User: My target is a 4'-phosphopantetheinyl transferase domain-containing protein from Enterococcus, possibly just one domain of it, and my binder is a nanobody.

Target: MMDEAIIILKEQVGITTQETDWGFESVTAEREELDPTIIKVTNTDLPKLVLTHLYLYVEQESGKDFVVYFITDTTSSCEYTRGILVEGKLHWYSYGESHD

Starting nanobody: QVQLQESGGGLVQAGGSLRLSCAASGNISSIRITGWYRQAPGKERELVASIRSYGDTDYADSVKGRFTISRDNAKNTVYLQMNSLKPEDTAVYYCAASNMIAALFLNLSEDFYNYWGQGTQVTVSS

Predicted complex (target, then binder):
């Protein structure tokens, strides 16, 4: 997922990064803890519990926060959605392909 | 480690104003969210307001329009401006912070705040 976060940021925002530029955190969350904007644009009913995979890039000059997220089931076997938050605002998103 | 120190609490008449300060020291560059919690006698601690590192703010419904959270990055201090105070605002107010990346993504529960101040008393008399 780190390699995917690097590619996504480059393709969707135009910023080139290396693995050492990123922080990473995985957190199990209840779907109600997700930002309502993310829930609203997700075209799939999320289960009560999800695993959130969070990749943080902070642009050195501006201090601007880029979060690339992946939302999966708790076993990481099914991806529901992925996207980019730029300072908390949803910039881009896509649906996972394994849910049908 | 991060240390948080609250100040600005006290006794005030209903309708009055107070400004709370939360000064942060130590490894402060990693703070992703700072919040103010309050606990009245016999009640559970509740989130009053929070501010994320990128400036986004949230408020409890009971304080919207009366309280304003803000941050001075040069002083590493978060403020809570409390206007139009009511007796039901009487509580111990706690500053809390988290360094989790999840703070930029989730609406965190109290358990995810890993740094806490000692609290400052606010008493609003009628």

How does this design sit on the target?

Advisor: Mostly through CDR3. The binder's Phe105 rests in a largely hydrophobic patch that includes target Leu34, Ile38, Leu54, Tyr69 and Leu85. Binder Ile101 and Ala102 make backbone hydrogen bonds to target Glu25, while binder Asn107 pairs its backbone with that of target Glu33. In CDR2, Tyr54 lies against target Glu87 and Gly88.

All structures and binding effects here are computed, not measured. Residues are numbered sequentially along each chain, without an antibody numbering scheme.

User: What happens with Tyr54Ser, Asn107Asp and Phe112Arg together?

Advisor: This mutant outperforms the starting design in silico and becomes the parent sequence. Phe112 only grazes the target, whereas Arg112 forms a salt bridge with target Glu33 and a hydrogen bond to the target's Thr28 backbone. Ser54 hydrogen-bonds to target Glu87, and Asp107 keeps the backbone pairing. The binder's Arg52 also gains a salt bridge with target Asp65. A better match to this acidic surface is a plausible reason, though no single mutation can take the credit.

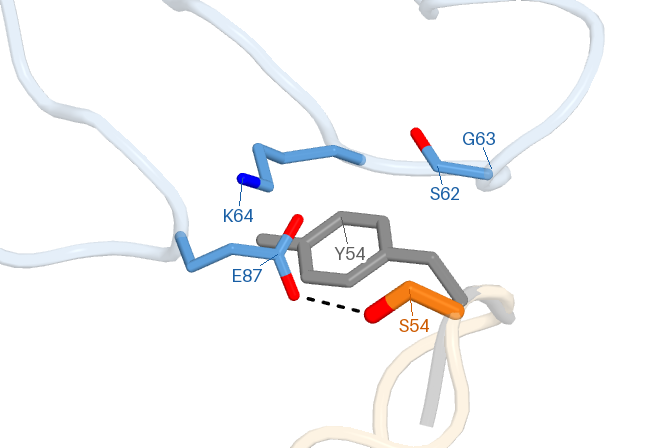
Tyr54Ser near target Gly63 and Glu87, with the old binder overlaid on the new pose, the old side chain gray, the new one orange and target residues blue. Here and below, any dashes link polar atoms that lie close in one sampled model; a bond that most other predictions lack is treated as absent in the text.

User: From that parent, what about Phe105Met, Leu106Arg and Asp107Glu?

Advisor: They are expected to reduce affinity sharply. Met105 reaches only Leu54 and Leu85 in the target's hydrophobic patch, Arg106 loses the contact with target Ala29, and Glu107 gives up the backbone pairing. A flexible methionine may fill the patch less well than a ring, but the other mutations could contribute too.

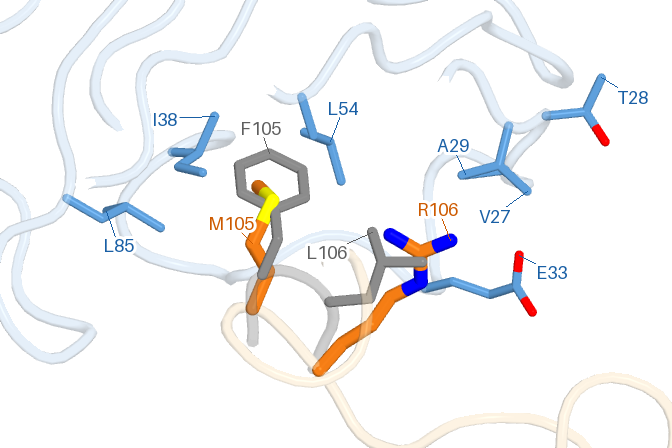
Phe105Met and Leu106Arg, with target Ala29, Glu33, Leu54 and Leu85.

User: How does Asp56Leu fare?

Advisor: It underperforms the parent sequence in silico. Asp56 touches target Glu87, so removing its like charge might look attractive. Yet Leu56 finds no lasting contact, and binder Arg52 loses its salt bridge with target Asp65. The aspartate may help position that arginine.

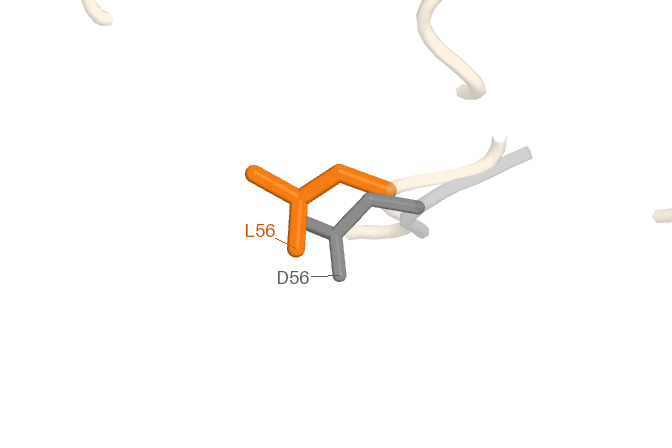
Asp56Leu, with the old binder overlaid on the new pose.

User: And Asn99Ala?

Advisor: It is expected to hurt badly. The mutant cannot be placed reliably on the target, even though Asn99 has no persistent target contact to lose. The contacts do not explain this result.

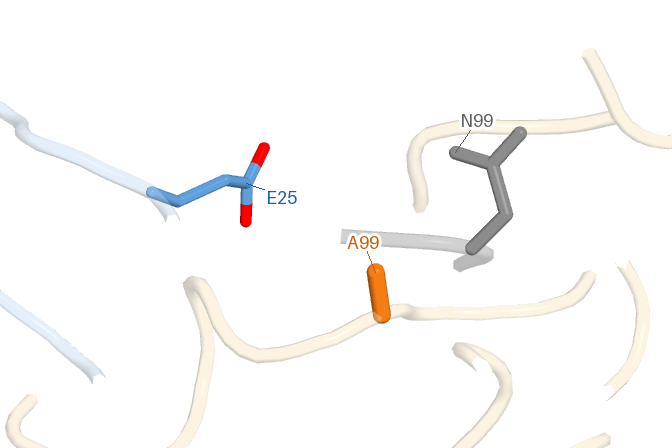
Asn99Ala, shown with target Glu25.

User: What does Arg112Lys do?

Advisor: It is expected to reduce affinity. Lysine keeps both the salt bridge to target Glu33 and the hydrogen bond to the target's Thr28 backbone. Elsewhere, however, binder Arg52 loses target Asp65 and Glu87, and binder Arg32 loses target Leu56. The cost may therefore lie away from the mutated residue.

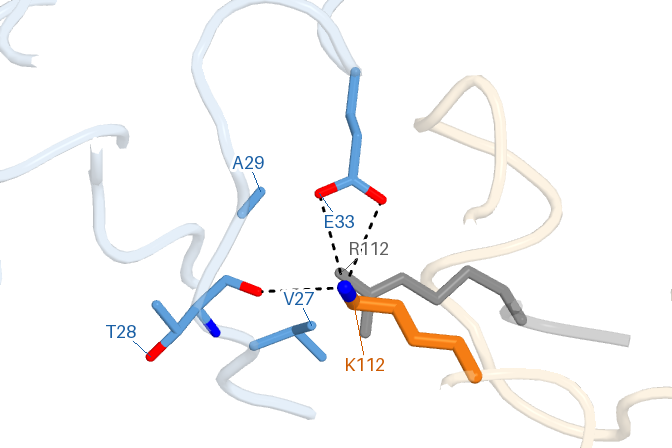
Arg112Lys beside target Val27, Thr28 and Glu33.

User: And Arg112Ile?

Advisor: This mutant also underperforms in silico. Isoleucine's side chain has neither a charge nor a hydrogen-bond donor, and the links to target Glu33 and Thr28 disappear. That suggests Arg112's polar contacts are useful, and it stays.

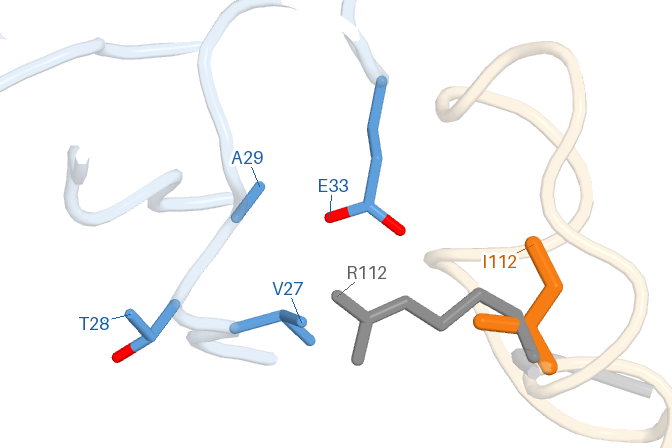
Arg112Ile beside target Thr28, Ala29 and Glu33.

User: Suppose Arg52Asn, Ala102His and Phe105Val are combined?

Advisor: The combination is expected to hurt severely, and no dependable pose emerges. It removes the arginine that pairs with target Asp65, adds bulk beside target Val27 and shrinks the side chain in the hydrophobic patch. Any of these could be responsible.

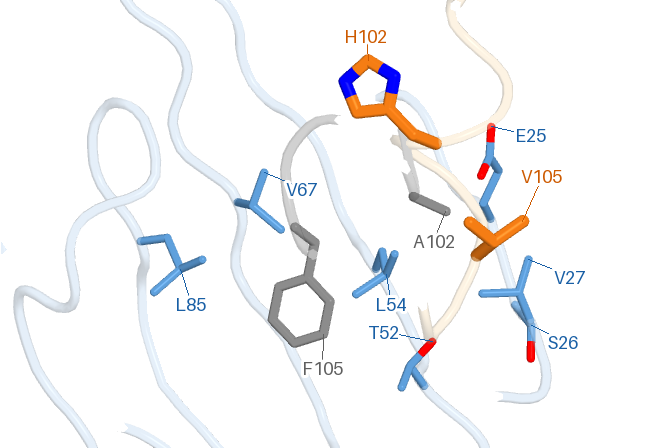
Phe105Val and Ala102His laid onto the parent's pose, with target Glu25, Val27, Leu54 and Leu85.

User: What about Met100Arg, Leu104Val and Asp107Phe?

Advisor: Together they underperform the parent sequence in silico. Arg100 gains a salt bridge with target Glu25, and Phe107 adds packing against target Asp35 and Pro36. The shorter Val104, though, loses leucine's contacts with target Leu56 and Asp65. That loss may outweigh the gains, but this mutant cannot separate them.

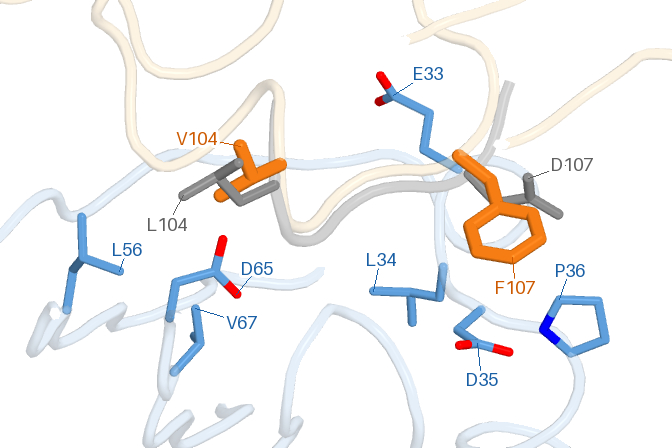
Asp107Phe and Leu104Val, with target Asp35, Pro36, Leu56 and Asp65.

User: How does Asn99Lys compare with the parent?

Advisor: It underperforms by a wide margin in silico and, like the alanine mutant, has no trustworthy pose. Since a small residue and a long, charged one both do poorly, Asn99 may support the shape of CDR3, a role that target contacts would not reveal.

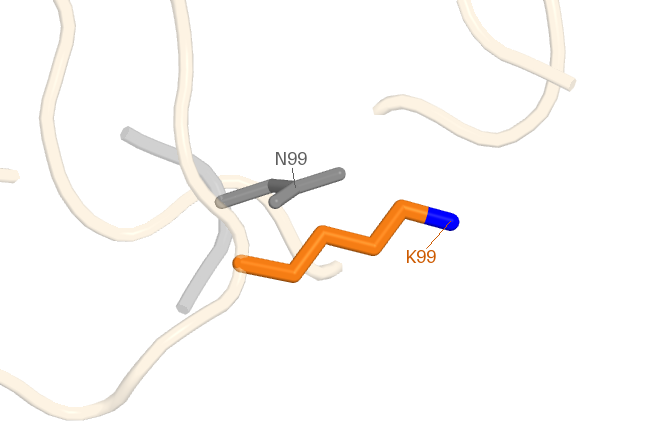
Close-up of Asn99Lys in the binder.

User: What is the prediction for Ser54Gly?

Advisor: It is expected to hurt. Ser54 sits against target Gly63 and hydrogen-bonds to target Glu87, while glycine merely brushes that region. Losing the hydroxyl probably matters, and glycine may also loosen CDR2.

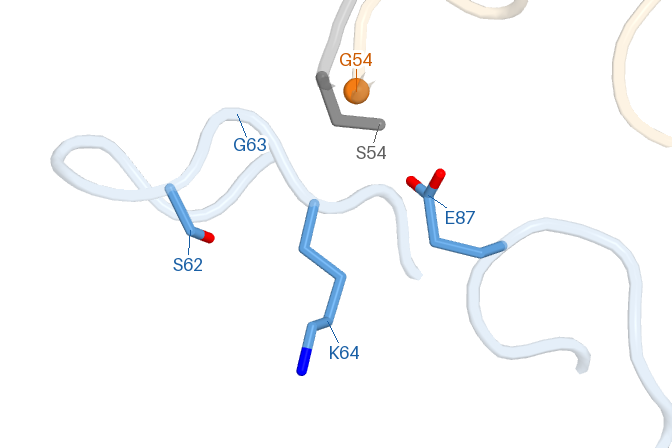
Ser54Gly near target Ser62, Gly63, Lys64 and Glu87.

User: And Asp107Tyr?

Advisor: Asp107Tyr is expected to enhance affinity, and it joins the parent sequence. The backbone pairing with target Glu33 remains, and tyrosine adds packing against target Asp35 and Pro36. Aromatic rings often sit well on proline, and removing a negative charge near acidic residues may also help. Phe107 makes the same contacts in the earlier triple mutant, which hints that the trouble there lies with Met100Arg or Leu104Val.

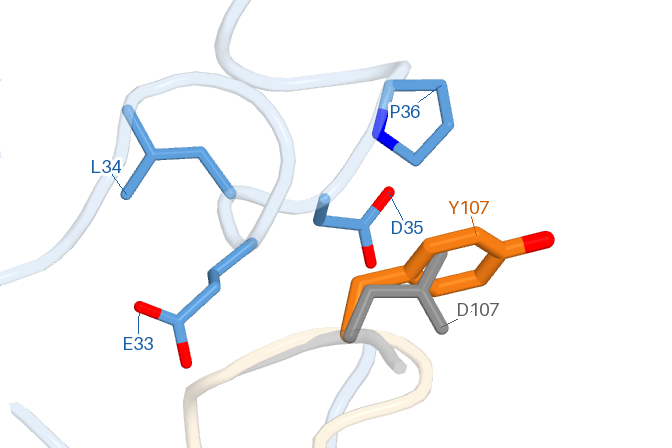
Asp107Tyr alongside target Glu33, Leu34, Asp35 and Pro36.

User: On this parent, what do Ile101Val, Leu104Trp and Tyr107Ser do?

Advisor: They are expected to reduce affinity greatly. Val101 no longer reaches target Gly23 and Phe24, Trp104 leaves target Leu56 for Glu87 and Gly88, and Ser107 keeps only the backbone pairing. Binder Arg52 loses its salt bridge too. The damage may be spread over several positions.

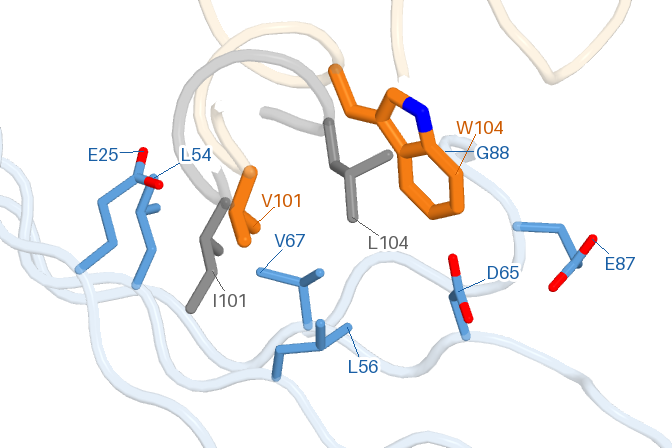
Ile101Val and Leu104Trp, with target Glu25, Leu56, Asp65 and Glu87.

User: How about Ser109Trp?

Advisor: It performs about the same in silico, so the parent sequence keeps Ser109. Serine hydrogen-bonds to target Glu33, while tryptophan bonds to that residue's backbone and leans against it. Binder Tyr107 meanwhile loses touch with target Asp35, so gain and loss may cancel.

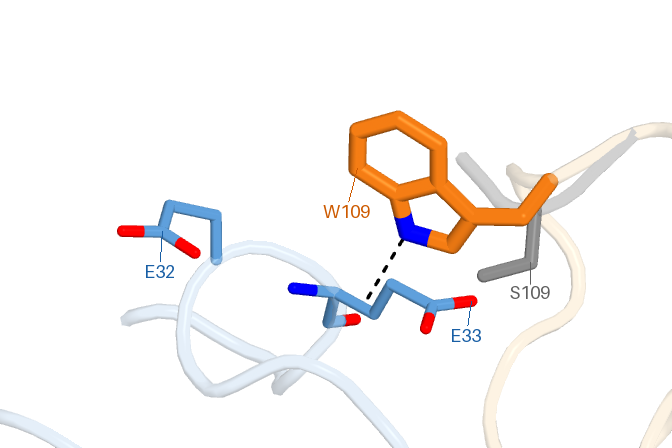
Ser109Trp next to target Glu32 and Glu33.

User: What comes of Arg52Tyr, Leu104Phe and Tyr107Leu?

Advisor: This mutant underperforms heavily in silico. Its placement is too uncertain for new contacts to be described. It gives up the charge that pairs with target Asp65 and the ring on target Pro36, and enlarges the residue beside target Leu56, but their separate effects are unknown.

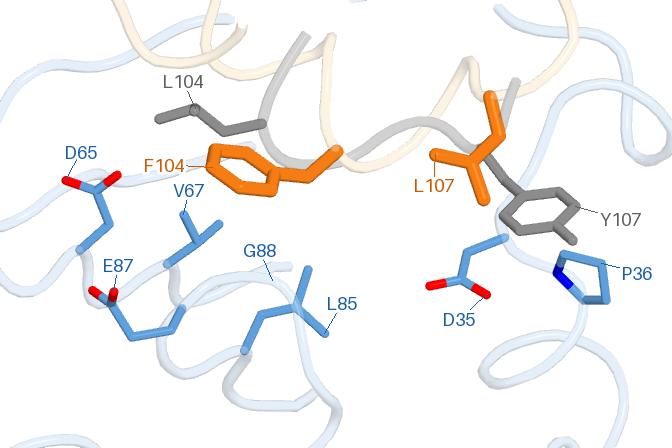
Tyr107Leu and Leu104Phe, with target Asp35, Pro36, Asp65 and Val67.

User: And Ala102Val, Leu104Asn and Phe105Ser?

Advisor: These are expected to hurt a great deal. Ser105 leaves the hydrophobic patch for target Gly88, Asn104 has no stable partner, and Val102 loses the backbone hydrogen bond to target Glu25. New contacts appear, including Val102 against target Leu54 and Val67, but they apparently cannot replace the lost nonpolar packing.

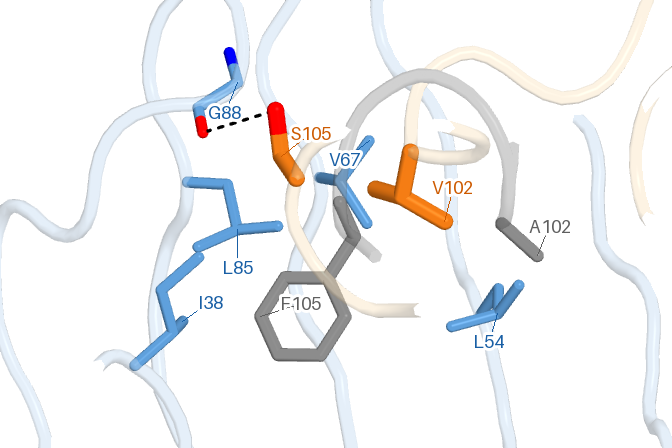
Phe105Ser and Ala102Val near target Leu54, Val67 and Gly88, with the old binder overlaid on the new pose.

User: What does Arg52His do alone?

Advisor: It is expected to reduce affinity steeply. Histidine, shorter and mostly uncharged, retains neither the salt bridge with target Asp65 nor the packing on target Glu87. Binder Ser54 also loses its contacts, suggesting that Arg52 helps hold CDR2 against the target.

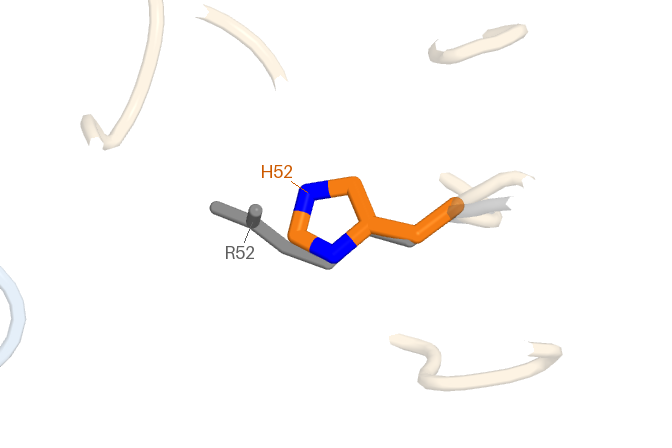
Arg52His, with the old binder overlaid on the new pose.

User: And Phe105Thr?

Advisor: In silico, it falls far below the parent sequence. Thr105 touches target Glu33 instead of the hydrophobic patch, the pose shifts, and binder Ile101 loses target Gly23 and Phe24. As a single mutation, it points to Phe105 as an anchor for the loop.

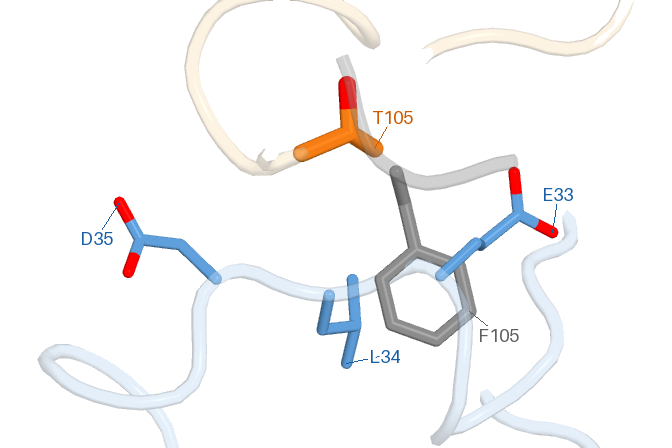
Phe105Thr near target Glu33, Leu34 and Asp35, with the old binder overlaid on the new pose.

User: How does Arg52Lys fare?

Advisor: It is expected to hurt, though less than histidine. Despite its positive charge, Lys52 holds on to neither target Asp65 nor Glu87, and binder Ser54 again loses its contacts. The site seems to need arginine's reach and its flat guanidinium group as well as the charge.

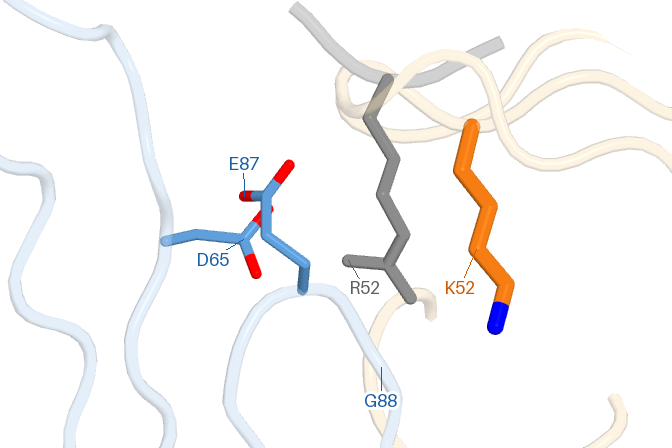
Arg52Lys with target Asp65, Glu87 and Gly88.

User: What about Phe105Leu?

Advisor: This mutant strongly underperforms in silico. Leucine still meets target Thr52, Leu54 and Leu85, but misses Leu34, Ile38, Val67 and Tyr69. Being hydrophobic appears insufficient here, probably because it takes a broad ring to span the patch.

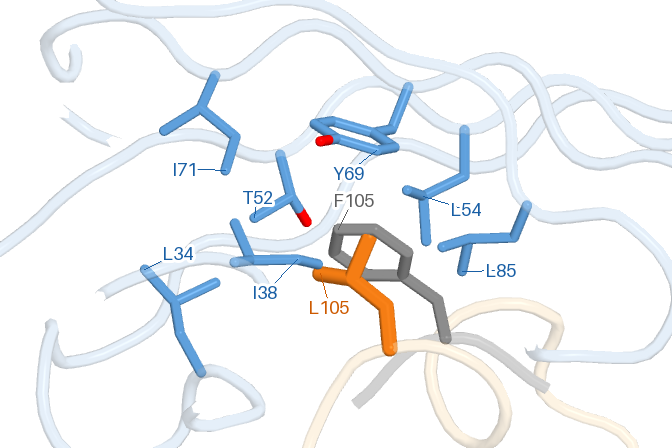
Phe105Leu among target Leu34, Ile38, Leu54, Tyr69 and Leu85.

User: Which design is best overall?

Advisor: The one carrying Tyr54Ser, Asn107Tyr (by way of aspartate) and Phe112Arg. It far outperforms the starting design in silico, and its interface is predicted with confidence.

Its sequence is: QVQLQESGGGLVQAGGSLRLSCAASGNISSIRITGWYRQAPGKERELVASIRSSGDTDYADSVKGRFTISRDNAKNTVYLQMNSLKPEDTAVYYCAASNMIAALFLYLSEDRYNYWGQGTQVTVSS

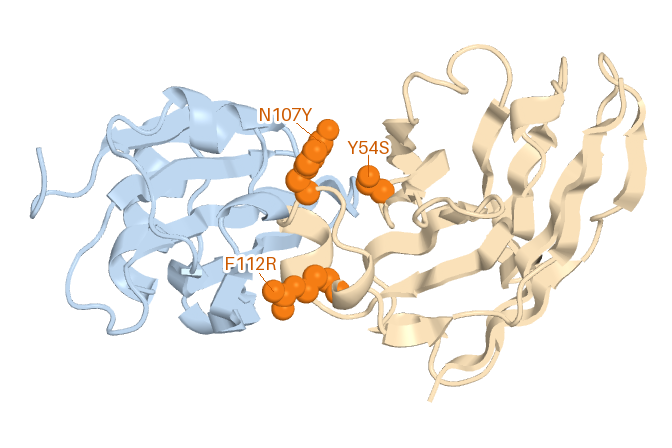
The whole final complex, with the target pale blue, the binder pale orange and side chains that differ from the start as orange spheres.

User: So what does this target want from a binder?

Advisor: The predictions favor a hydrophobic CDR3 core flanked by polar contacts to acidic residues. At its center is the binder's Phe105, spanning the patch around target Leu54, Tyr69 and Leu85. Binder Ile101 and Leu104 cover target Leu56, and Ala102 bonds through its backbone to target Glu25, although these positions change only in combinations.

Around that core, the favored binder residues are arginine at 52 for target Asp65, arginine at 112 for target Glu33 and Thr28, serine at 54 for target Glu87, and tyrosine at 107 for target Asp35 and Pro36. Position 109 accepts tryptophan without a predicted gain.

The predictions argue against smaller side chains at 105, glycine at 54 and replacing either arginine, even with lysine. They also favor keeping the binder's Asn99 and Asp56, although one has no lasting target contact and the other sits beside a like charge.